The target is ATP synthase subunit delta from Eubacteriales.

Target sequence: MKQIAINYGKVLFLLGIDRQDIKQTEEIWNGSEPLREAMNSPVVSGEAKKHLIEKIFPEKMQPFLKVVSEHHEEALLKEIFQSYEECYDDSHNIRRGILYYVEKPDEEQLALIEKRLCSQLKCSEVTLALESRPELVGGFVIRIGDLEIDRSLRGSINCLREKMARR

Starting binder sequence: RFEEVYEKMSPLLKDPESRETFYLLFEFLLSLISSGMSEVEAVERLLSSALQVFELSDEEEEEMRRIAREAIREFRRSQ

Co-folded model of the target and the binder:
Amino acid sequence: MKQIAINYGKVLFLLGIDRQDIKQTEEIWNGSEPLREAMNSPVVSGEAKKHLIEKIFPEKMQPFLKVVSEHHEEALLKEIFQSYEECYDDSHNIRRGILYYVEKPDEEQLALIEKRLCSQLKCSEVTLALESRPELVGGFVIRIGDLEIDRSLRGSINCLREKMARR
Amino acid sequence: RFEEVYEKMSPLLKDPESRETFYLLFEFLLSLISSGMSEVEAVERLLSSALQVFELSDEEEEEMRRIAREAIREFRRSQ
Repeated sequence: MKQIAINYGKVLFLLGIDRQDIKQTEEIWNGSEPLREAMNSPVVSGEAKKHLIEKIFPEKMQPFLKVVSEHHEEALLKEIFQSYEECYDDSHNIRRGILYYVEKPDEEQLALIEKRLCSQLKCSEVTLALESRPELVGGFVIRIGDLEIDRSLRGSINCLREKMARR
Repeated sequence: RFEEVYEKMSPLLKDPESRETFYLLFEFLLSLISSGMSEVEAVERLLSSALQVFELSDEEEEEMRRIAREAIREFRRSQ
């Protein structure tokens, strides 16, 4: 993620705009390739881009988007929204991570894992993205920032191999 | 753009990485002033944001407020 996009995301968070307006803006941007093409186009005038912003996006977001457009950084908007989400999560004590699985957990199993992680990490909420990793052979691995919890069969096999090599 | 303002503010903005974010925020607030936000509201929003990021003494907060007010007035004269 570019430092410029990180800075824009922090500014977006600090502006105090209602989260619903920010999320709606993100949905509009991500949902329309023609819009992204028009806003990123060097042949579309700055005034035409400002007009598009005024027609399409929530009123509270328009000043922010106009500054981004004036600086020609529209191509970074996806990364800018990602940086905003990181600021939001930090301010609300939300941790995000990835659960690597062999057999996909159902919703109830996932909820129990997330609840236990909240208790262990002393945070308000944990949200895990799910990603298949058959090479684990069995079990799962959880990554949240620098924390890794390896409960995989692959991890158990590697631990035994290391002990045997040290003999 | 606002080099003099940035130099006056930089001693109050003790974290260099947060400095760039804060300067960008200031630029956004100037755009909002051009769109009708009052100077008082813009100054208070800037200071509220600074207090979330930096530890400022009462004296440092008042100095930042003074610098921000001056910079906003200069911006409006240049309009």

All structures and outcomes described here are computed predictions, and none has been tested by experiment.

The first variant carries L25M, in helix 2 of the binder. The starting design has no reliable placement on the target, so L25 has no assignable contacts. The variant ranks about the same, and the starting design remains the running best. Exchanging one hydrophobic side chain for another leaves the placement uncertain.

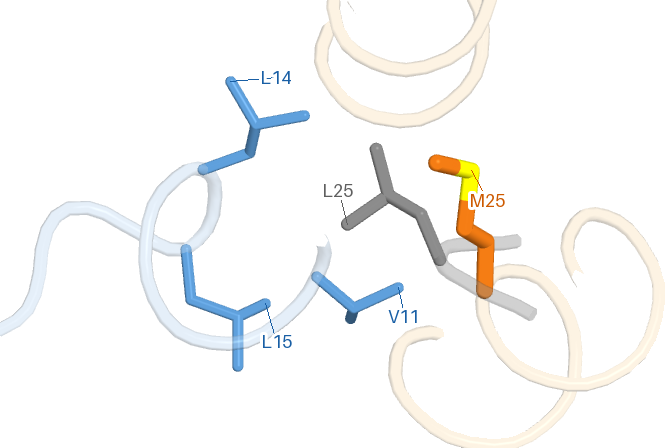
Binder mutation L25M near target V11, L14 and L15, with the old side chain gray, the new one orange and target residues blue. Throughout, dashed lines are the polar contacts of just the one model drawn; the text counts only contacts that most of the models share.

L25R puts a positive charge at the same position. The predicted effect is negative. This variant also lacks a dependable pose, so contacts cannot explain the result.

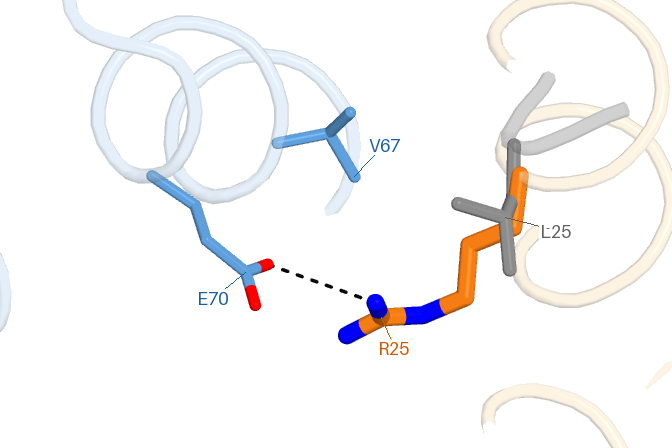
L25R with target V67 and E70, the old binder superimposed on the new pose.

In binder helix 3, R45F replaces an arginine, whose partners are likewise undefined, with an aromatic residue. The variant ranks worse. The added hydrophobic surface does not settle the binder on the target.

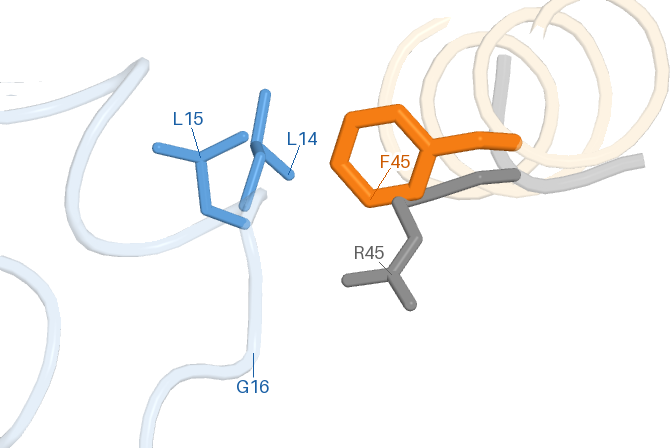
R45F with target L14, L15 and G16.

Further along helix 3, Q52M trades a polar amide with no assignable partners for a flexible, nonpolar side chain. The ranking hardly moves, and the mutation is not kept. How the binder sits remains unclear.

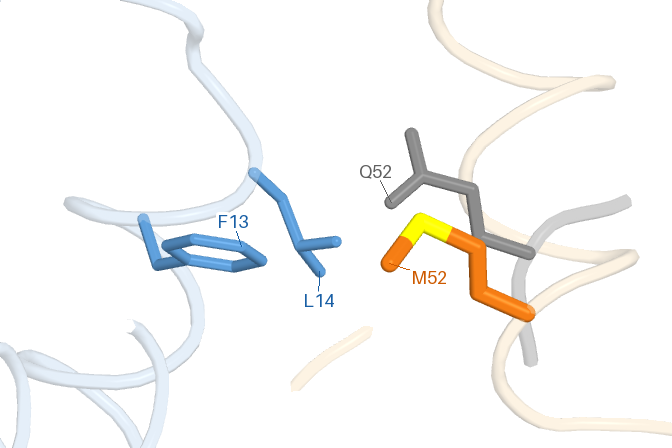
Q52M alongside target F13 and L14.

S31A removes a hydroxyl from helix 2 of the still unplaced starting design. This variant is predicted to bind far better and becomes the running best. The binder now has a well-defined pose, in which A31 just grazes target P63 and V67. Such light contact hardly explains so large a gain. Alanine may stabilize the helix, and it may also avoid the cost of burying a hydroxyl against a nonpolar surface.

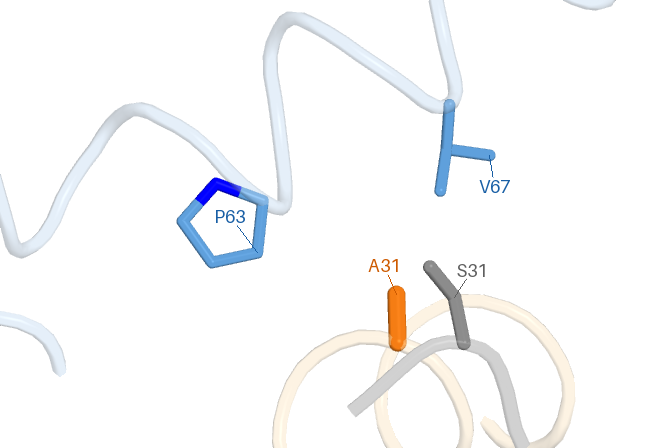
S31A with target P63 and V67.

E27A shortens a helix 2 glutamate that lies against target V67 and H71 and forms a hydrogen bond with the histidine. The predicted effect is strongly negative. The pose becomes uncertain again, suggesting that these contacts help hold the binder in position.

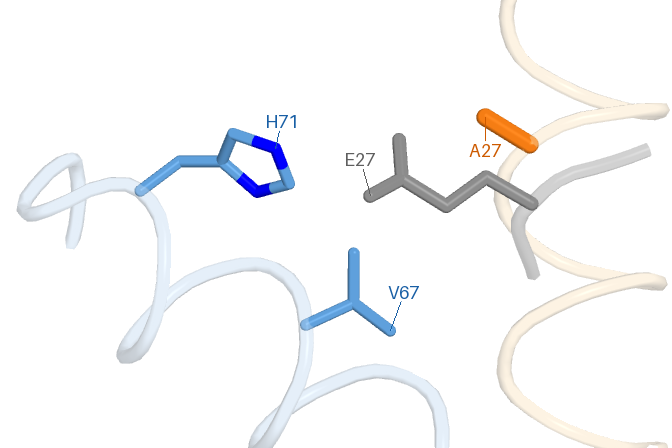
E27A beside target V67 and H71.

Binder F28, also in helix 2, contacts target Y8, V11, L15, F64, V67 and V68, and F28V makes it considerably smaller. The modelled interface improves, and V28 joins A31 in the running best. Valine retains target L15, F64 and V67. Binder E17 now packs against target Q3 and binder A31 against target P63, although binder L29 loses target L15. A smaller side chain may let the helix seat more comfortably, even though it touches less of the target itself.

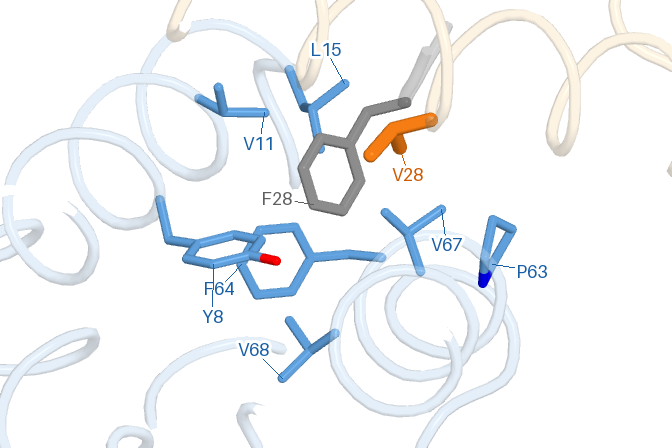
F28V among target Y8, V11, L15, P63, F64, V67 and V68.

Q52I places a branched hydrophobic residue in helix 3, where glutamine only brushes target F13 and L14. The variant is predicted to bind worse. I52 finds no lasting partner, while binder V53 loses target L14 and binder E17 loses its packing with target Q3. Binder E27 also comes near the like-charged target E70. These costs appear to outweigh new contacts from binder V28 and L29 to target V11 and L15, respectively.

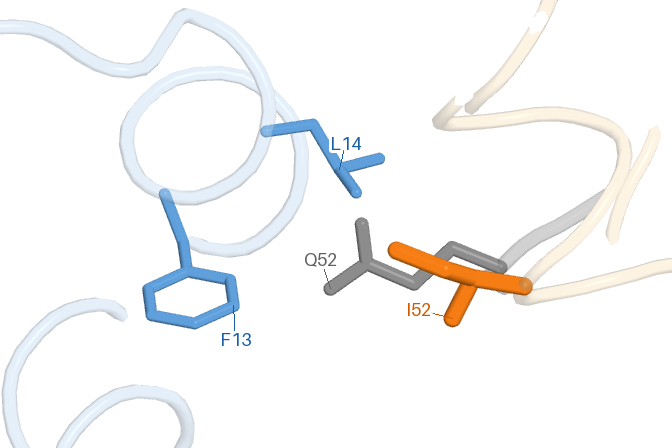
Q52I with target F13 and L14.

Y23H changes a helix 2 tyrosine that makes no consistent contact with the target. The mutation is predicted to be tolerated, but brings no gain and is not carried forward. Histidine also stays clear of the target, which probably explains the indifference, although binder L24 loses contact with target N7.

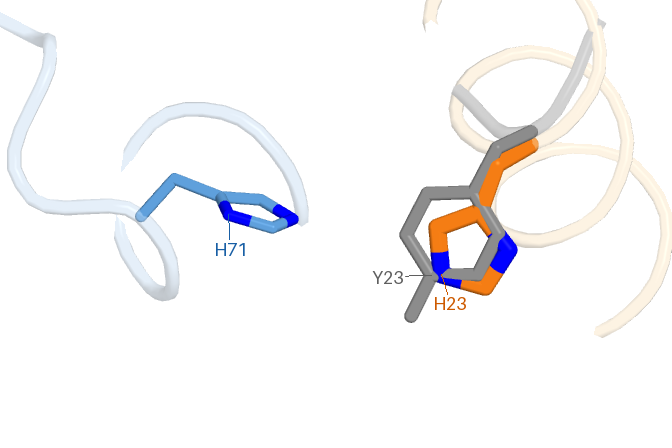
Y23H with target H71.

E17L replaces the helix 2 glutamate that both touches target Q3 and forms a hydrogen bond with it. The modelled interface deteriorates sharply. Leucine makes no stable contact, binder L24 loses target N7, binder V53 loses target L14, and binder E27 approaches the negative charge of target E70. The polar link may have been keeping this end of the helix aligned.

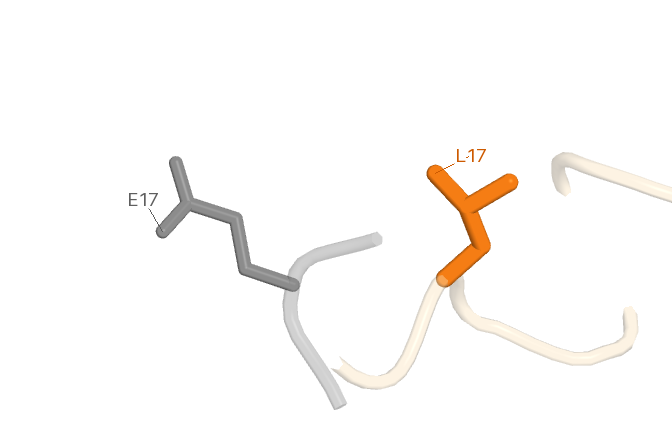
E17L with the old binder overlaid on the new pose and no target residue near enough to draw.

Binder L24 rests against target N7 and Y8 from helix 2, and L24Y introduces an aromatic ring bearing a hydroxyl. The variant ranks far worse. Tyrosine touches the same residues, but binder R45 separates from target L15. The ring may be too bulky for this site, disturbing the fit as far away as helix 3.

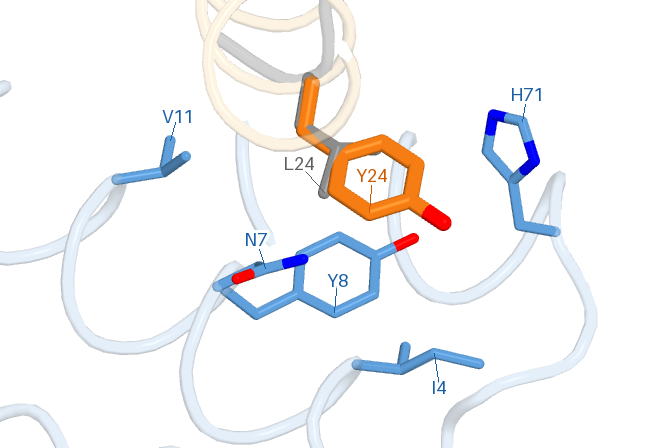
L24Y among target I4, N7, Y8, V11 and H71.

T21L substitutes leucine for a helix 2 threonine that forms a hydrogen bond with target N7. The mutation is predicted to be advantageous and enters the running best alongside S31A and F28V. L21 packs against target N7 and K10, binder L24 and V28 both gain target V11, and binder L29 regains target L15. This broader packing seems to repay the lost hydrogen bond, as well as the packing lost between binder E17 and target Q3 and between binder E27 and target V67. Even a charged residue such as lysine offers a hydrocarbon stretch for leucine to lie against.

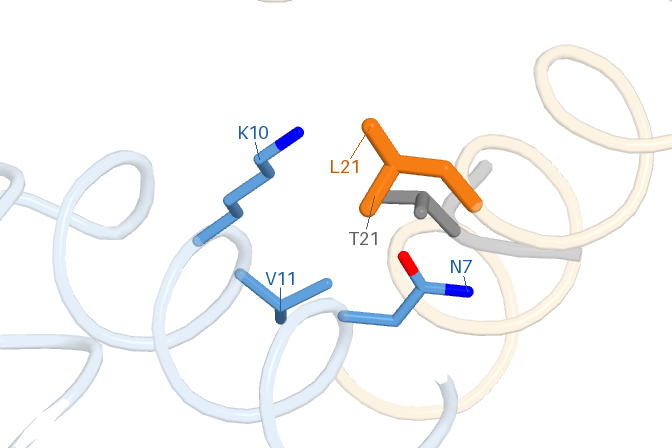
T21L beside target N7, K10 and V11.

In helix 3, S49M lengthens a serine that sits against target L14. This change is predicted to be severely damaging. Methionine reaches both L14 and L15 of the target, while binder L29 loses its contact with L15. The longer side chain plausibly crowds a surface that helix 2 already covers.

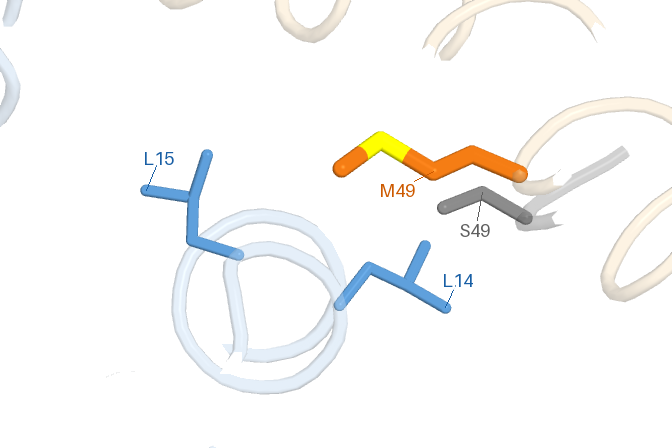
S49M with target L14 and L15.

E20I makes a helix 2 position hydrophobic where glutamate only skims target N7. The variant is predicted to bind far worse. Isoleucine touches N7 just as lightly, and binder L24 loses target V11. These small changes do not fully explain the size of the drop, though a largely exposed position may suit a charged residue better.

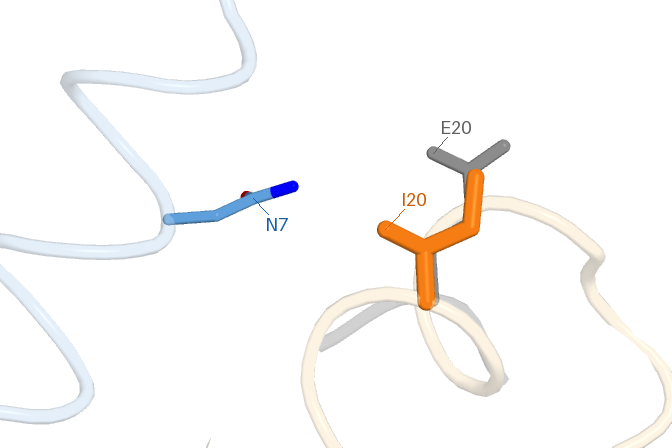
E20I near target N7.

L24F introduces a ring without a hydroxyl where the binder's leucine now contacts target N7, Y8 and V11. The predicted effect is large and negative. Phenylalanine keeps N7 and Y8 but loses V11. Since tyrosine also fares badly here, the size and shape of the ring are a likelier cause than the hydroxyl.

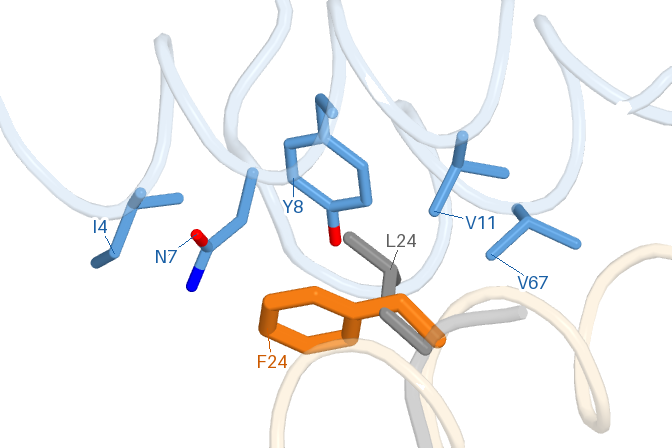
L24F among target I4, N7, Y8, V11 and V67.

S34E adds a negative charge in helix 2, at a serine with no persistent target contact. The ranking is essentially unchanged, and the running best stands. Glutamate finds no steady partner either, consistent with a position outside the interface.

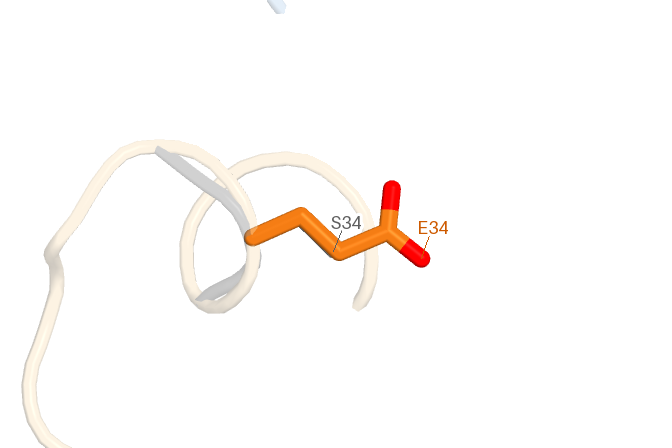
S34E, with no target residue close enough to show.

The best design overall combines T21L, F28V and S31A. It ranks far better than the starting design, and its interface is predicted with confidence.

Final binder sequence: RFEEVYEKMSPLLKDPESRELFYLLFEVLLALISSGMSEVEAVERLLSSALQVFELSDEEEEEMRRIAREAIREFRRSQ

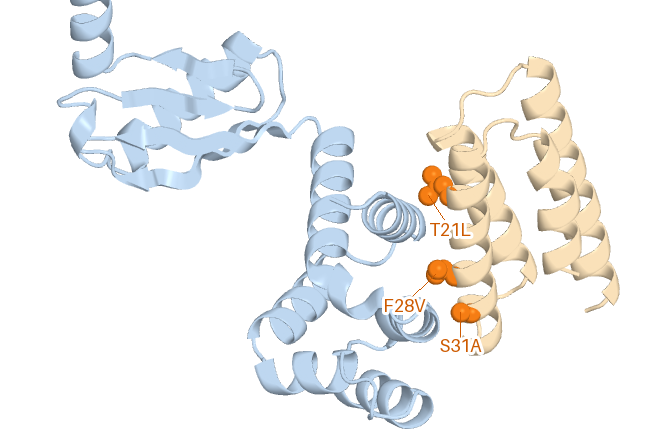
The whole final complex, with the target pale blue, the binder pale orange and the side chains that differ from the start as orange spheres.

For this target, the predictions favor a binder helix that lays small and medium aliphatic side chains across the hydrophobic surface formed by target V11, L15, P63, F64 and V67. Helix 2 carries most of the interface. Leucine is preferred at binder position 21, against target N7 and K10, and at position 24, against target N7, Y8 and V11. Position 28 suits a compact valine among target V11, L15, F64 and V67, and position 31 an alanine beside target P63. Binder L25, L29 and L32 complete the nonpolar face. From helix 3, binder R45 contacts target L15, while the small S49 and the nonpolar V53 of the binder meet target L14.

Around this core, the predictions favor keeping the binder's polar residues: E27 for its hydrogen bond to target H71, and E17, E20 and Q52 in preference to branched hydrophobic replacements. Binder positions 23 and 34 tolerate the substitutions tried. The choices to avoid in the binder, by these predictions, are aromatic rings at 24 and 28, a long side chain at 49, serine at 31 and removal of the glutamate at 27.